# A nanobody against a PBP domain protein, variant by variant

The target is a PBP domain-containing protein from Acidobacteriota: MDNTVRAFMHRLRHFALLAIFALASSLYVAAKDLAVVVNKANDTKALTTADLAKVLKNVTKKWPNGQDIIIVMKDPNAPAMRVVLQKLFGMTAEQVKSLVSSANQGRPNPAFVIADSDDVALKMIASNAGAVGMVDVYAINSSVNVVKVDGKMPLEPGYLLHGVW

The starting binder is a 122-residue nanobody: QVQLQESGGGLVQPGGSLRLSCAASGFISEGTVLSWVRQAPGEGREWVSAILVPNRFSYYADSVKGRFTIARDNVKNTLYLLMDSLKSDDTAVYYCARTDPIPNTPADIYIWGQGTQVTVSS

A model of the two together, with the target as the first chain:
Amino acid sequence: MDNTVRAFMHRLRHFALLAIFALASSLYVAAKDLAVVVNKANDTKALTTADLAKVLKNVTKKWPNGQDIIIVMKDPNAPAMRVVLQKLFGMTAEQVKSLVSSANQGRPNPAFVIADSDDVALKMIASNAGAVGMVDVYAINSSVNVVKVDGKMPLEPGYLLHGVW
Amino acid sequence: QVQLQESGGGLVQPGGSLRLSCAASGFISEGTVLSWVRQAPGEGREWVSAILVPNRFSYYADSVKGRFTIARDNVKNTLYLLMDSLKSDDTAVYYCARTDPIPNTPADIYIWGQGTQVTVSS
């Protein structure tokens, strides 16, 4: 009985320590950058925060070359979108969903396209001259061009779309 | 404890080349940003180039694009800056810098080397 109780208590402490370690590990999320990317045919090199916000809100509808802007983005409730909602839209996820629905209403060629992943977003942007989107900096490949935001590339100190998700 | 030590600076003529090295002690993990930063006399700091570990993305300042190359040797834990077609405007102290994310915040930890002088003069 004494040895059985001692072994049980030892197992409980060991299990509790493992559970605490596992929970602590799962709570640590490193900050990341979202890159603003465009089709390689798009000559846009940089946007201010204000101009980027106008593009993403579908206020600006065409690139300077006359190409229609198509916004490729993740679901507004996606964790990565939190920094975008806060710093660019100034809107809740529900308000952005309403914006998307209104902007696309009755159109054969939508202004907004929802992409389920960075890989899907990159493929859509690479295949459409007017497309713009935001992808994790880790996902960037040679199929797209990266746009500076307020003169900063991703990874520069003070880059706008830096957050935790 | 992580420490950064730069080397390879010196005096060079315009149009010349240099290779800067940054030896890092300690473990460097995914999510770390390794950078070259320069500061000319009387000027602010300029982020010249950076690379995201494990070498997924890099950038260059417009002033050096096409002339400078950032590279990392994962085995030696060494960051390089290959500088070609040097101009007098490249004269500065060049620092190696490491940026680590602070867990669950947007804030970062910055670790700086002591710097190496590059002088481009005829």
């Amino acid at each position: 009985m004494d040895n059985t109780v001692r072994a049980f208590m030892h197992r409980l402490r060991h299990f509790a320590l493992l559970a605490i370690f596992a929970l602590a590990s799962s709570l640590y999320v490193a900050a990341k950058d979202l890159a603003v990317v465009v089709n390689k045919a798009n000559d846009t090199k940089a946007l201010t925060t204000a101009d980027l916000a106008k593009v993403l809100k579908n206020v600006t509808k065409k690139w300077p070359n006359g190409q229609d802007i198509i916004i490729v983005m993740k679901d507004p409730n996606a964790p990565a979108m939190r920094v975008v909602l806060q710093k660019l839209f100034g809107m809740t996820a529900e308000q952005v969903k309403s914006l998307v629905s209104s902007a696309n209403q009755g159109r054969p060629n939508p202004a907004f396209v929802i992409a389920d992943s960075d890989d899907v977003a990159l493929k859509m942007i690479a295949s459409n001259a007017g497309a713009v989107g935001m992808v994790d900096v880790y996902a960037i490949n040679s199929s797209v061009n990266v746009v500076k935001v307020d003169g900063k590339m991703p990874l520069e100190p003070g880059y706008l779309l830096h957050g935790v998700w | 404890q992580v420490q950064l030590q730069e080397s390879g600076g010196g005096l060079v003529q315009p149009g010349g080349s240099l290779r800067l090295s940054c030896a890092a002690s300690g473990f460097i993990s995914e999510g770390t940003v390794l950078s070259w930063v320069r500061q000319a006399p009387g000027e602010g700091r300029e982020w010249v180039s950076a690379i995201l570990v494990p070498n997924r993305f890099s950038y260059y300042a417009d002033s050096v694009k096409g002339r400078f190359t950032i590279a990392r040797d994962n085995v030696k834990n060494t960051l390089y800056l290959l500088m070609d077609s040097l101009k007098s405007d490249d004269t500065a102290v060049y620092y190696c810098a490491r940026t680590d994310p602070i867990p669950n915040t947007p804030a970062d930890i910055y670790i700086w080397g002591q710097g190496t002088q590059v002088t481009v003069s005829s």

Numbering runs sequentially along each chain, without an antibody scheme. Structures and binding effects alike are computed rather than measured, and may be mistaken.

The site consists mostly of loops. The nanobody's CDR2 covers target V137, Y138, I140 and M153 through E156, while CDR3 meets target L27 through A30, P157 and H162. Each variant is built from the reference, the best design so far.

## P54L/T105L

Should P54L/T105L be adopted, the target is predicted to be held far more weakly. In the reference, CDR2's P54 rests on target Y138, while CDR3's T105 only grazes target A31 and V164. The variant cannot be placed reliably on the target, and either leucine could be responsible.

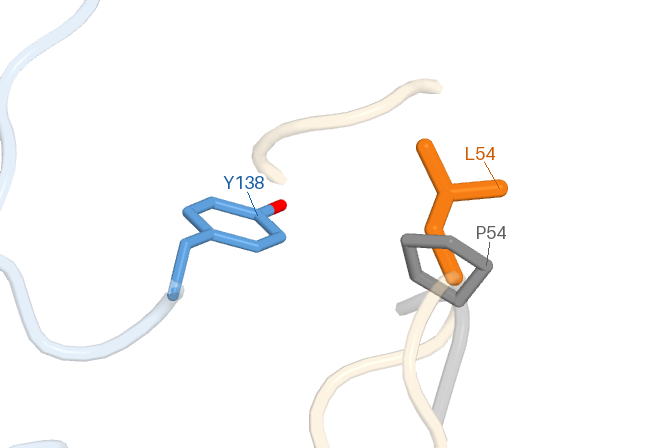
P54L overlaid on the reference pose beside target Y138, with the old side chain gray, the new one orange and target residues blue. The close-ups each come from a single predicted structure, whose polar contacts are dashed; the discussion ignores those that don't recur across predictions.

## L52F/N104F

Against the target, L52F/N104F is predicted to perform far worse than the reference. CDR2's L52 sits against target Y138 and L155, and CDR3's N104 hydrogen-bonds to the backbone of target L27 and V29. No dependable complex emerges. Phenylalanine may be too bulky at 52, and it cannot supply an amide's hydrogen bonds at 104.

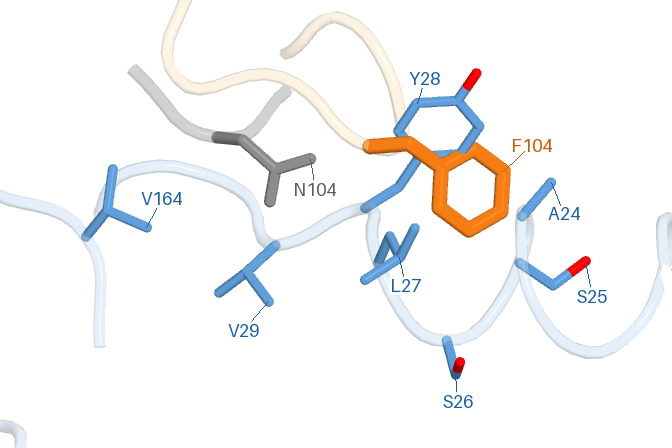
N104F overlaid on the reference pose near target L27, Y28 and V29.

## T99R/P106E

With T99R/P106E, predicted affinity improves over the reference. In CDR3, T99 has no lasting target contact, but R99 forms a salt bridge with target D33. E106 keeps proline's backbone hydrogen bond to target H162, adds a salt bridge with K87 and lies against G163. The two charge pairs plausibly explain the gain, though their shares are unknown. This variant becomes the reference.

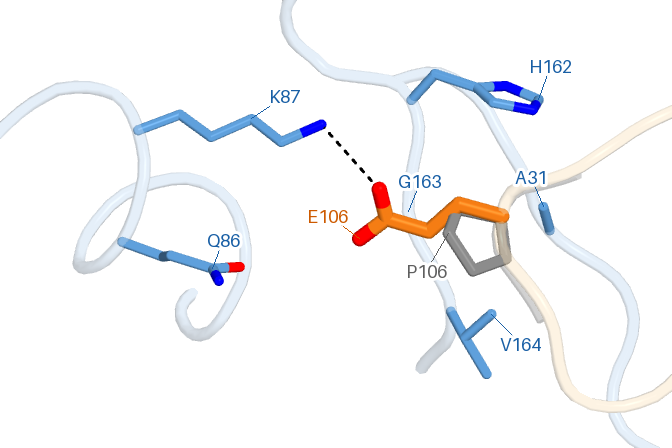
P106E with target K87, H162 and G163.

## Y59N/E106D

If Y59N/E106D is made, binding is expected to be comparable. In CDR2, N59 keeps tyrosine's contact with target M153 but trades L155 and E156 for a hydrogen bond to the P154 backbone. The shorter D106 loses the bonds to target K87 and H162, while framework W47 gains contact with target E156. Gains may offset losses, and the reference stays.

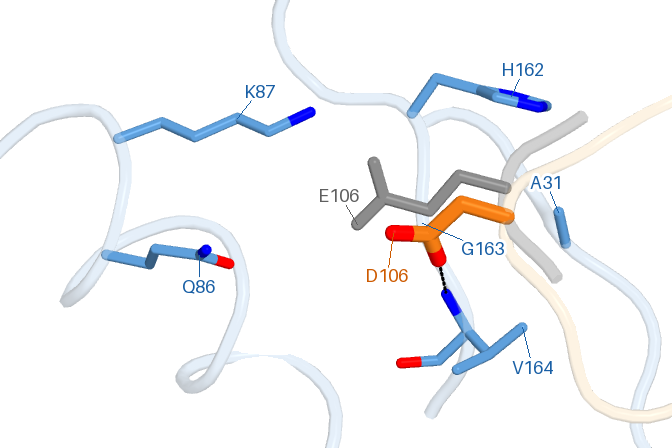
E106D with target K87, H162 and G163.

## E30L/D100E

Given E30L/D100E, predicted binding rises. CDR1's E30 leans on target Y138, whereas L30 has no persistent partner on the target. Neither does CDR3 position 100, before or after, so the contacts do not explain the gain. Both mutations are carried forward.

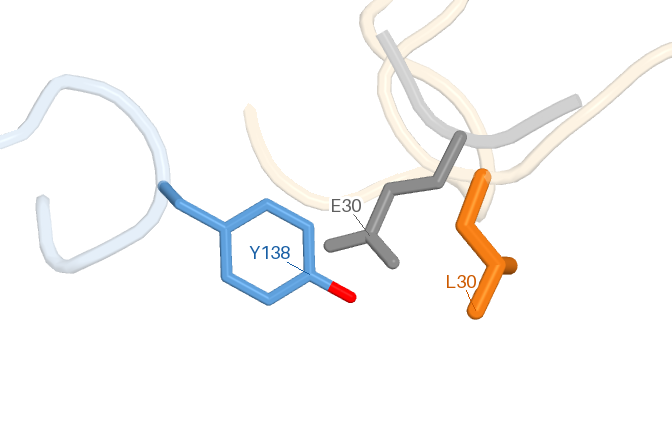
E30L beside target Y138.

## L52W/Y110L

Should L52W/Y110L be adopted, the modelled hold on the target becomes far weaker. L52 nestles among target V137, Y138 and L155, and CDR3's Y110 lies against target P157. The variant has no trustworthy placement. Tryptophan may crowd the first patch, while leucine removes a ring well suited to lying against proline.

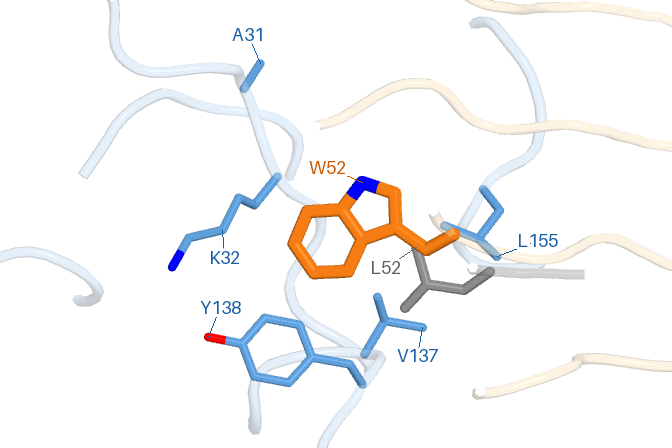
L52W with target V137, Y138 and L155.

## R56V/T105W

R56V/T105W is computed to perform worse against the target than the reference. CDR2's R56 reaches target Y138, a contact the short valine does not maintain. W105, despite its size, merely brushes target A31 and V164, as threonine does. The lost contact at 56 seems the likelier cause.

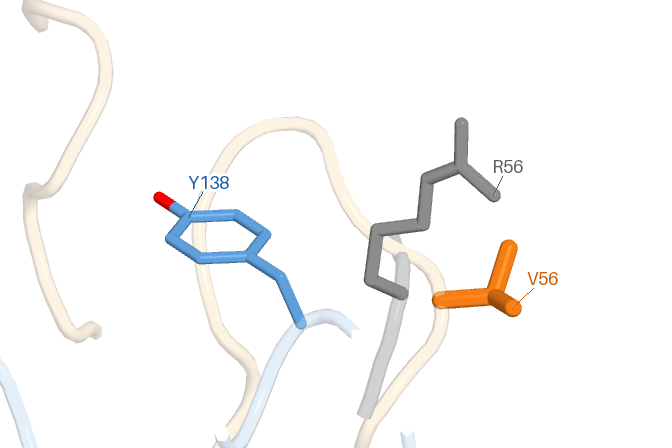
R56V beside target Y138.

## V33Q/R99H

With V33Q/R99H, predicted affinity is greatly diminished. CDR1's V33 touches target L155, and R99 pairs with target D33. Glutamine brings a polar group to a hydrophobic contact, while histidine is shorter than arginine and mostly neutral. Either could hurt, but the variant's structure is too uncertain to tell.

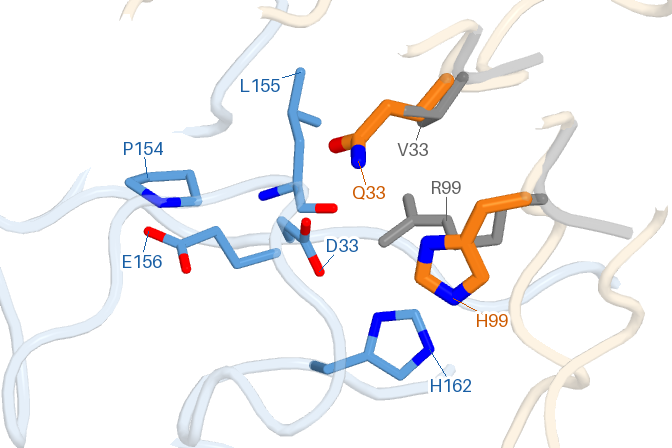
V33Q and R99H overlaid on the reference pose near target D33 and L155.

## R56G/R99G

If R56G/R99G is made, binding is expected to be far poorer. Glycine removes both side chains, and with them the packing against target Y138 and the salt bridge to target D33. The drop exceeds that of R56V/T105W, suggesting that R99 matters, although added backbone flexibility could contribute.

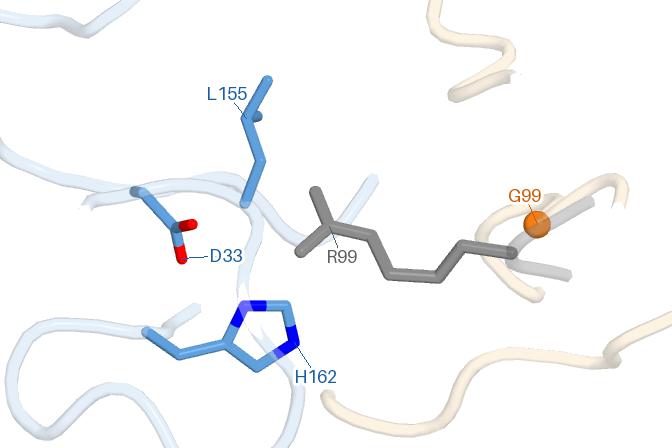
R99G with target D33, L155 and H162.

## E100D/E106D

Given E100D/E106D, modelled binding drops. Position 100 returns to aspartate, still without a stable target contact. D106 keeps the backbone hydrogen bond to target H162 and gains one to the V164 backbone, but loses K87 and G163. The missing salt bridge may cost more here without the new contacts seen in Y59N/E106D, or the reversal at 100 may matter.

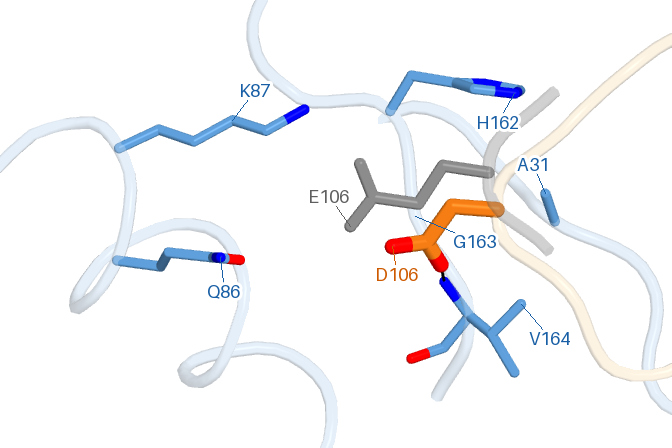
E106D with target K87, H162 and V164.

## R56K/P101Y

Should R56K/P101Y be adopted, the target is predicted to be held about as tightly. K56, long and positive like arginine, preserves contact with target Y138. In CDR3, Y101 keeps proline's contact with target A30 and adds Y28. The extra contact brings no evident net benefit, and the reference is unchanged.

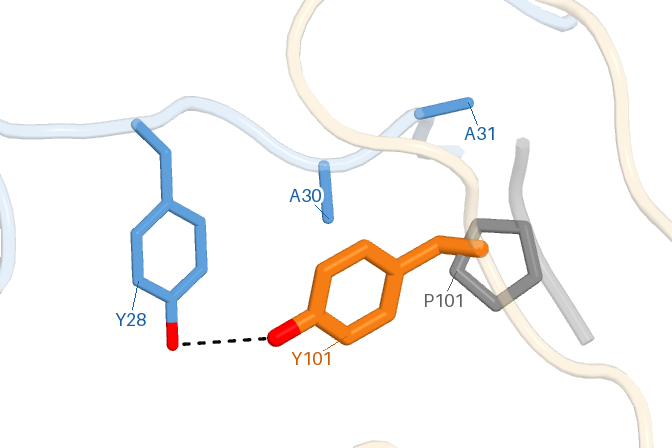
P101Y with target Y28, A30 and A31.

## L52W/N104V

Against the target, L52W/N104V is expected to fare far worse than the reference. Tryptophan again replaces the leucine beside target V137, Y138 and L155, and valine removes the amide that bonds to the target backbone at L27 and V29. With no credible complex to inspect, crowding and lost hydrogen bonds both remain possible causes.

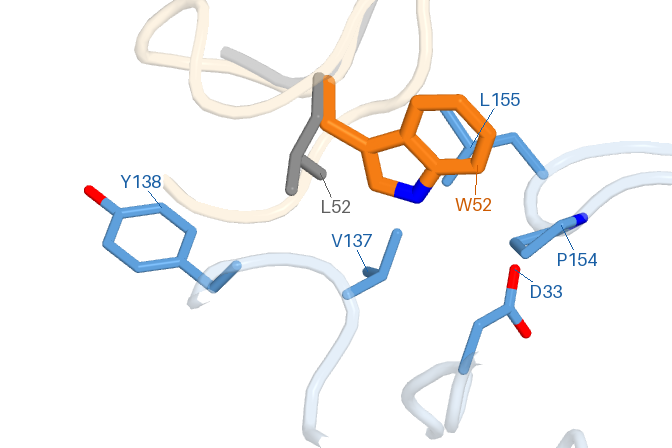
L52W overlaid on the reference pose near target V137, Y138 and L155.

## F57I/E106S

With F57I/E106S, computed affinity falls sharply. CDR2's F57 spans target V137, I140, V146, P154 and L155, a hydrophobic patch that the smaller isoleucine may not fill. Serine also lacks the charge that pairs E106 with target K87. The variant's own contacts cannot be assigned reliably.

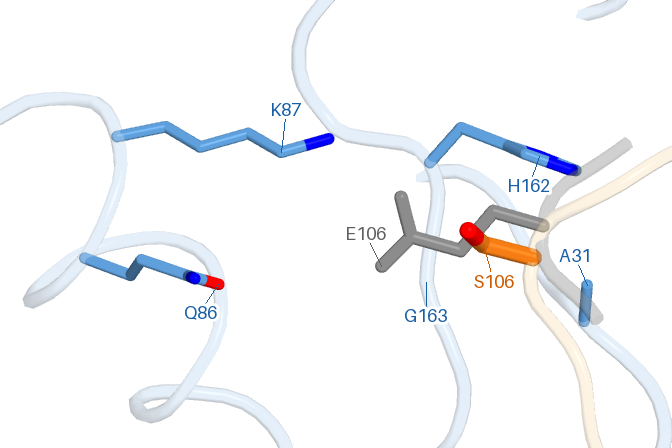
E106S with target K87, H162 and G163.

## R56F/Y110F

If R56F/Y110F is made, binding is predicted to be better. F56 takes over the contact with target Y138 and F110 keeps the one with target P157, while binder P54 loses touch with Y138. An aromatic partner may suit Y138 better, and the hydroxyl at 110 appears dispensable, but neither mutation is tested alone. Both enter the reference.

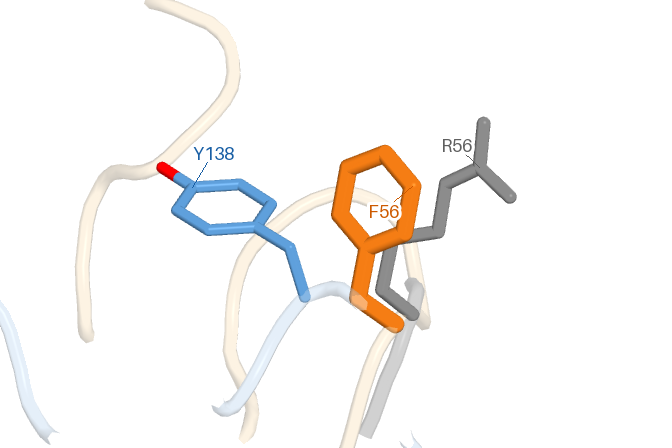
R56F beside target Y138.

## Y59F/N104E

Given Y59F/N104E, predicted binding drops steeply. F59 retains tyrosine's contacts with target M153, L155 and E156. E104, however, loses asparagine's hydrogen bonds to target V29 and only skims Y28 and V164. This points to position 104, where a longer, charged side chain probably fits poorly against the target backbone.

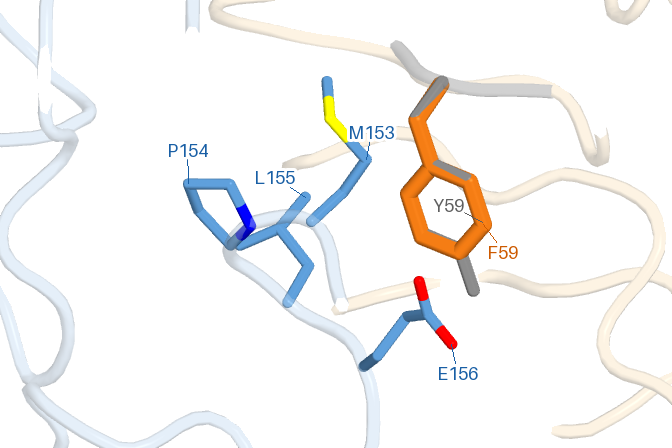
Y59F near target M153, L155 and E156, with the reference overlaid on the variant's pose.

## Y59M/D108S

Should Y59M/D108S be adopted, the target is expected to be held far more weakly. Methionine replaces the ring lying across target M153, L155 and E156, and serine shortens CDR3's D108, which hydrogen-bonds to target H162. No convincing arrangement emerges, so either loss could be to blame.

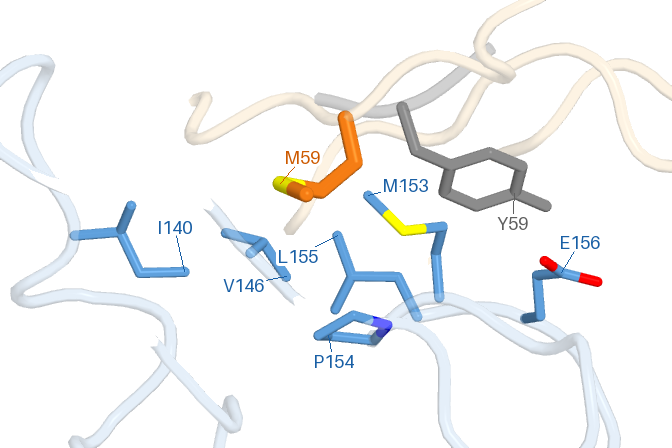
Y59M with target M153, L155 and E156.

## E30L/R56F/T99R/D100E/P106E/Y110F

The best design overall carries these six mutations: QVQLQESGGGLVQPGGSLRLSCAASGFISLGTVLSWVRQAPGEGREWVSAILVPNFFSYYADSVKGRFTIARDNVKNTLYLLMDSLKSDDTAVYYCARREPIPNTEADIFIWGQGTQVTVSS

It is predicted to bind far better than the start, with moderate confidence in the modelled interface.

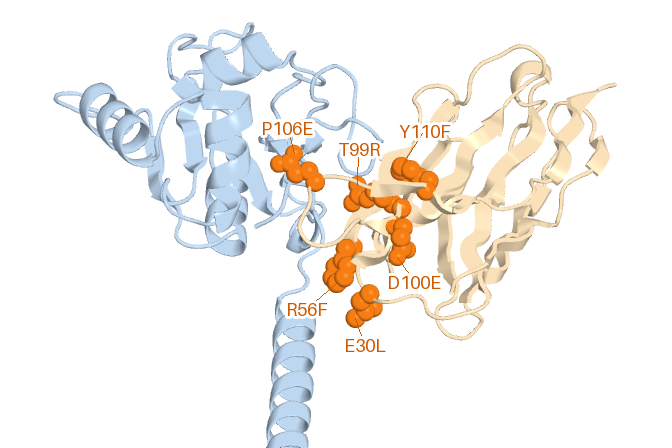
The final complex, with the target pale blue, the binder pale orange and side chains that differ from the start as orange spheres.

## What this target wants from a binder

The predictions favor hydrophobic cover over target Y138, L155 and their neighbors: a compact leucine at binder position 52 and phenylalanines at 56 and 57, supported by V33 and Y59. Binder W47 and F110 lay rings against target P157.

Around that patch, they favor matched polar partners. Binder R99 and E106 have the length and charge to reach target D33 and K87, while framework D62 pairs with target K148. Binder N104 bonds to the target backbone at V29, and D108 to target H162.

Because mutations come in pairs, individual effects remain inferences. Still, the predictions argue against aromatic bulk at 52, short side chains at 56, and replacing R99 or N104, and they suggest caution in altering V33, F57 or D108.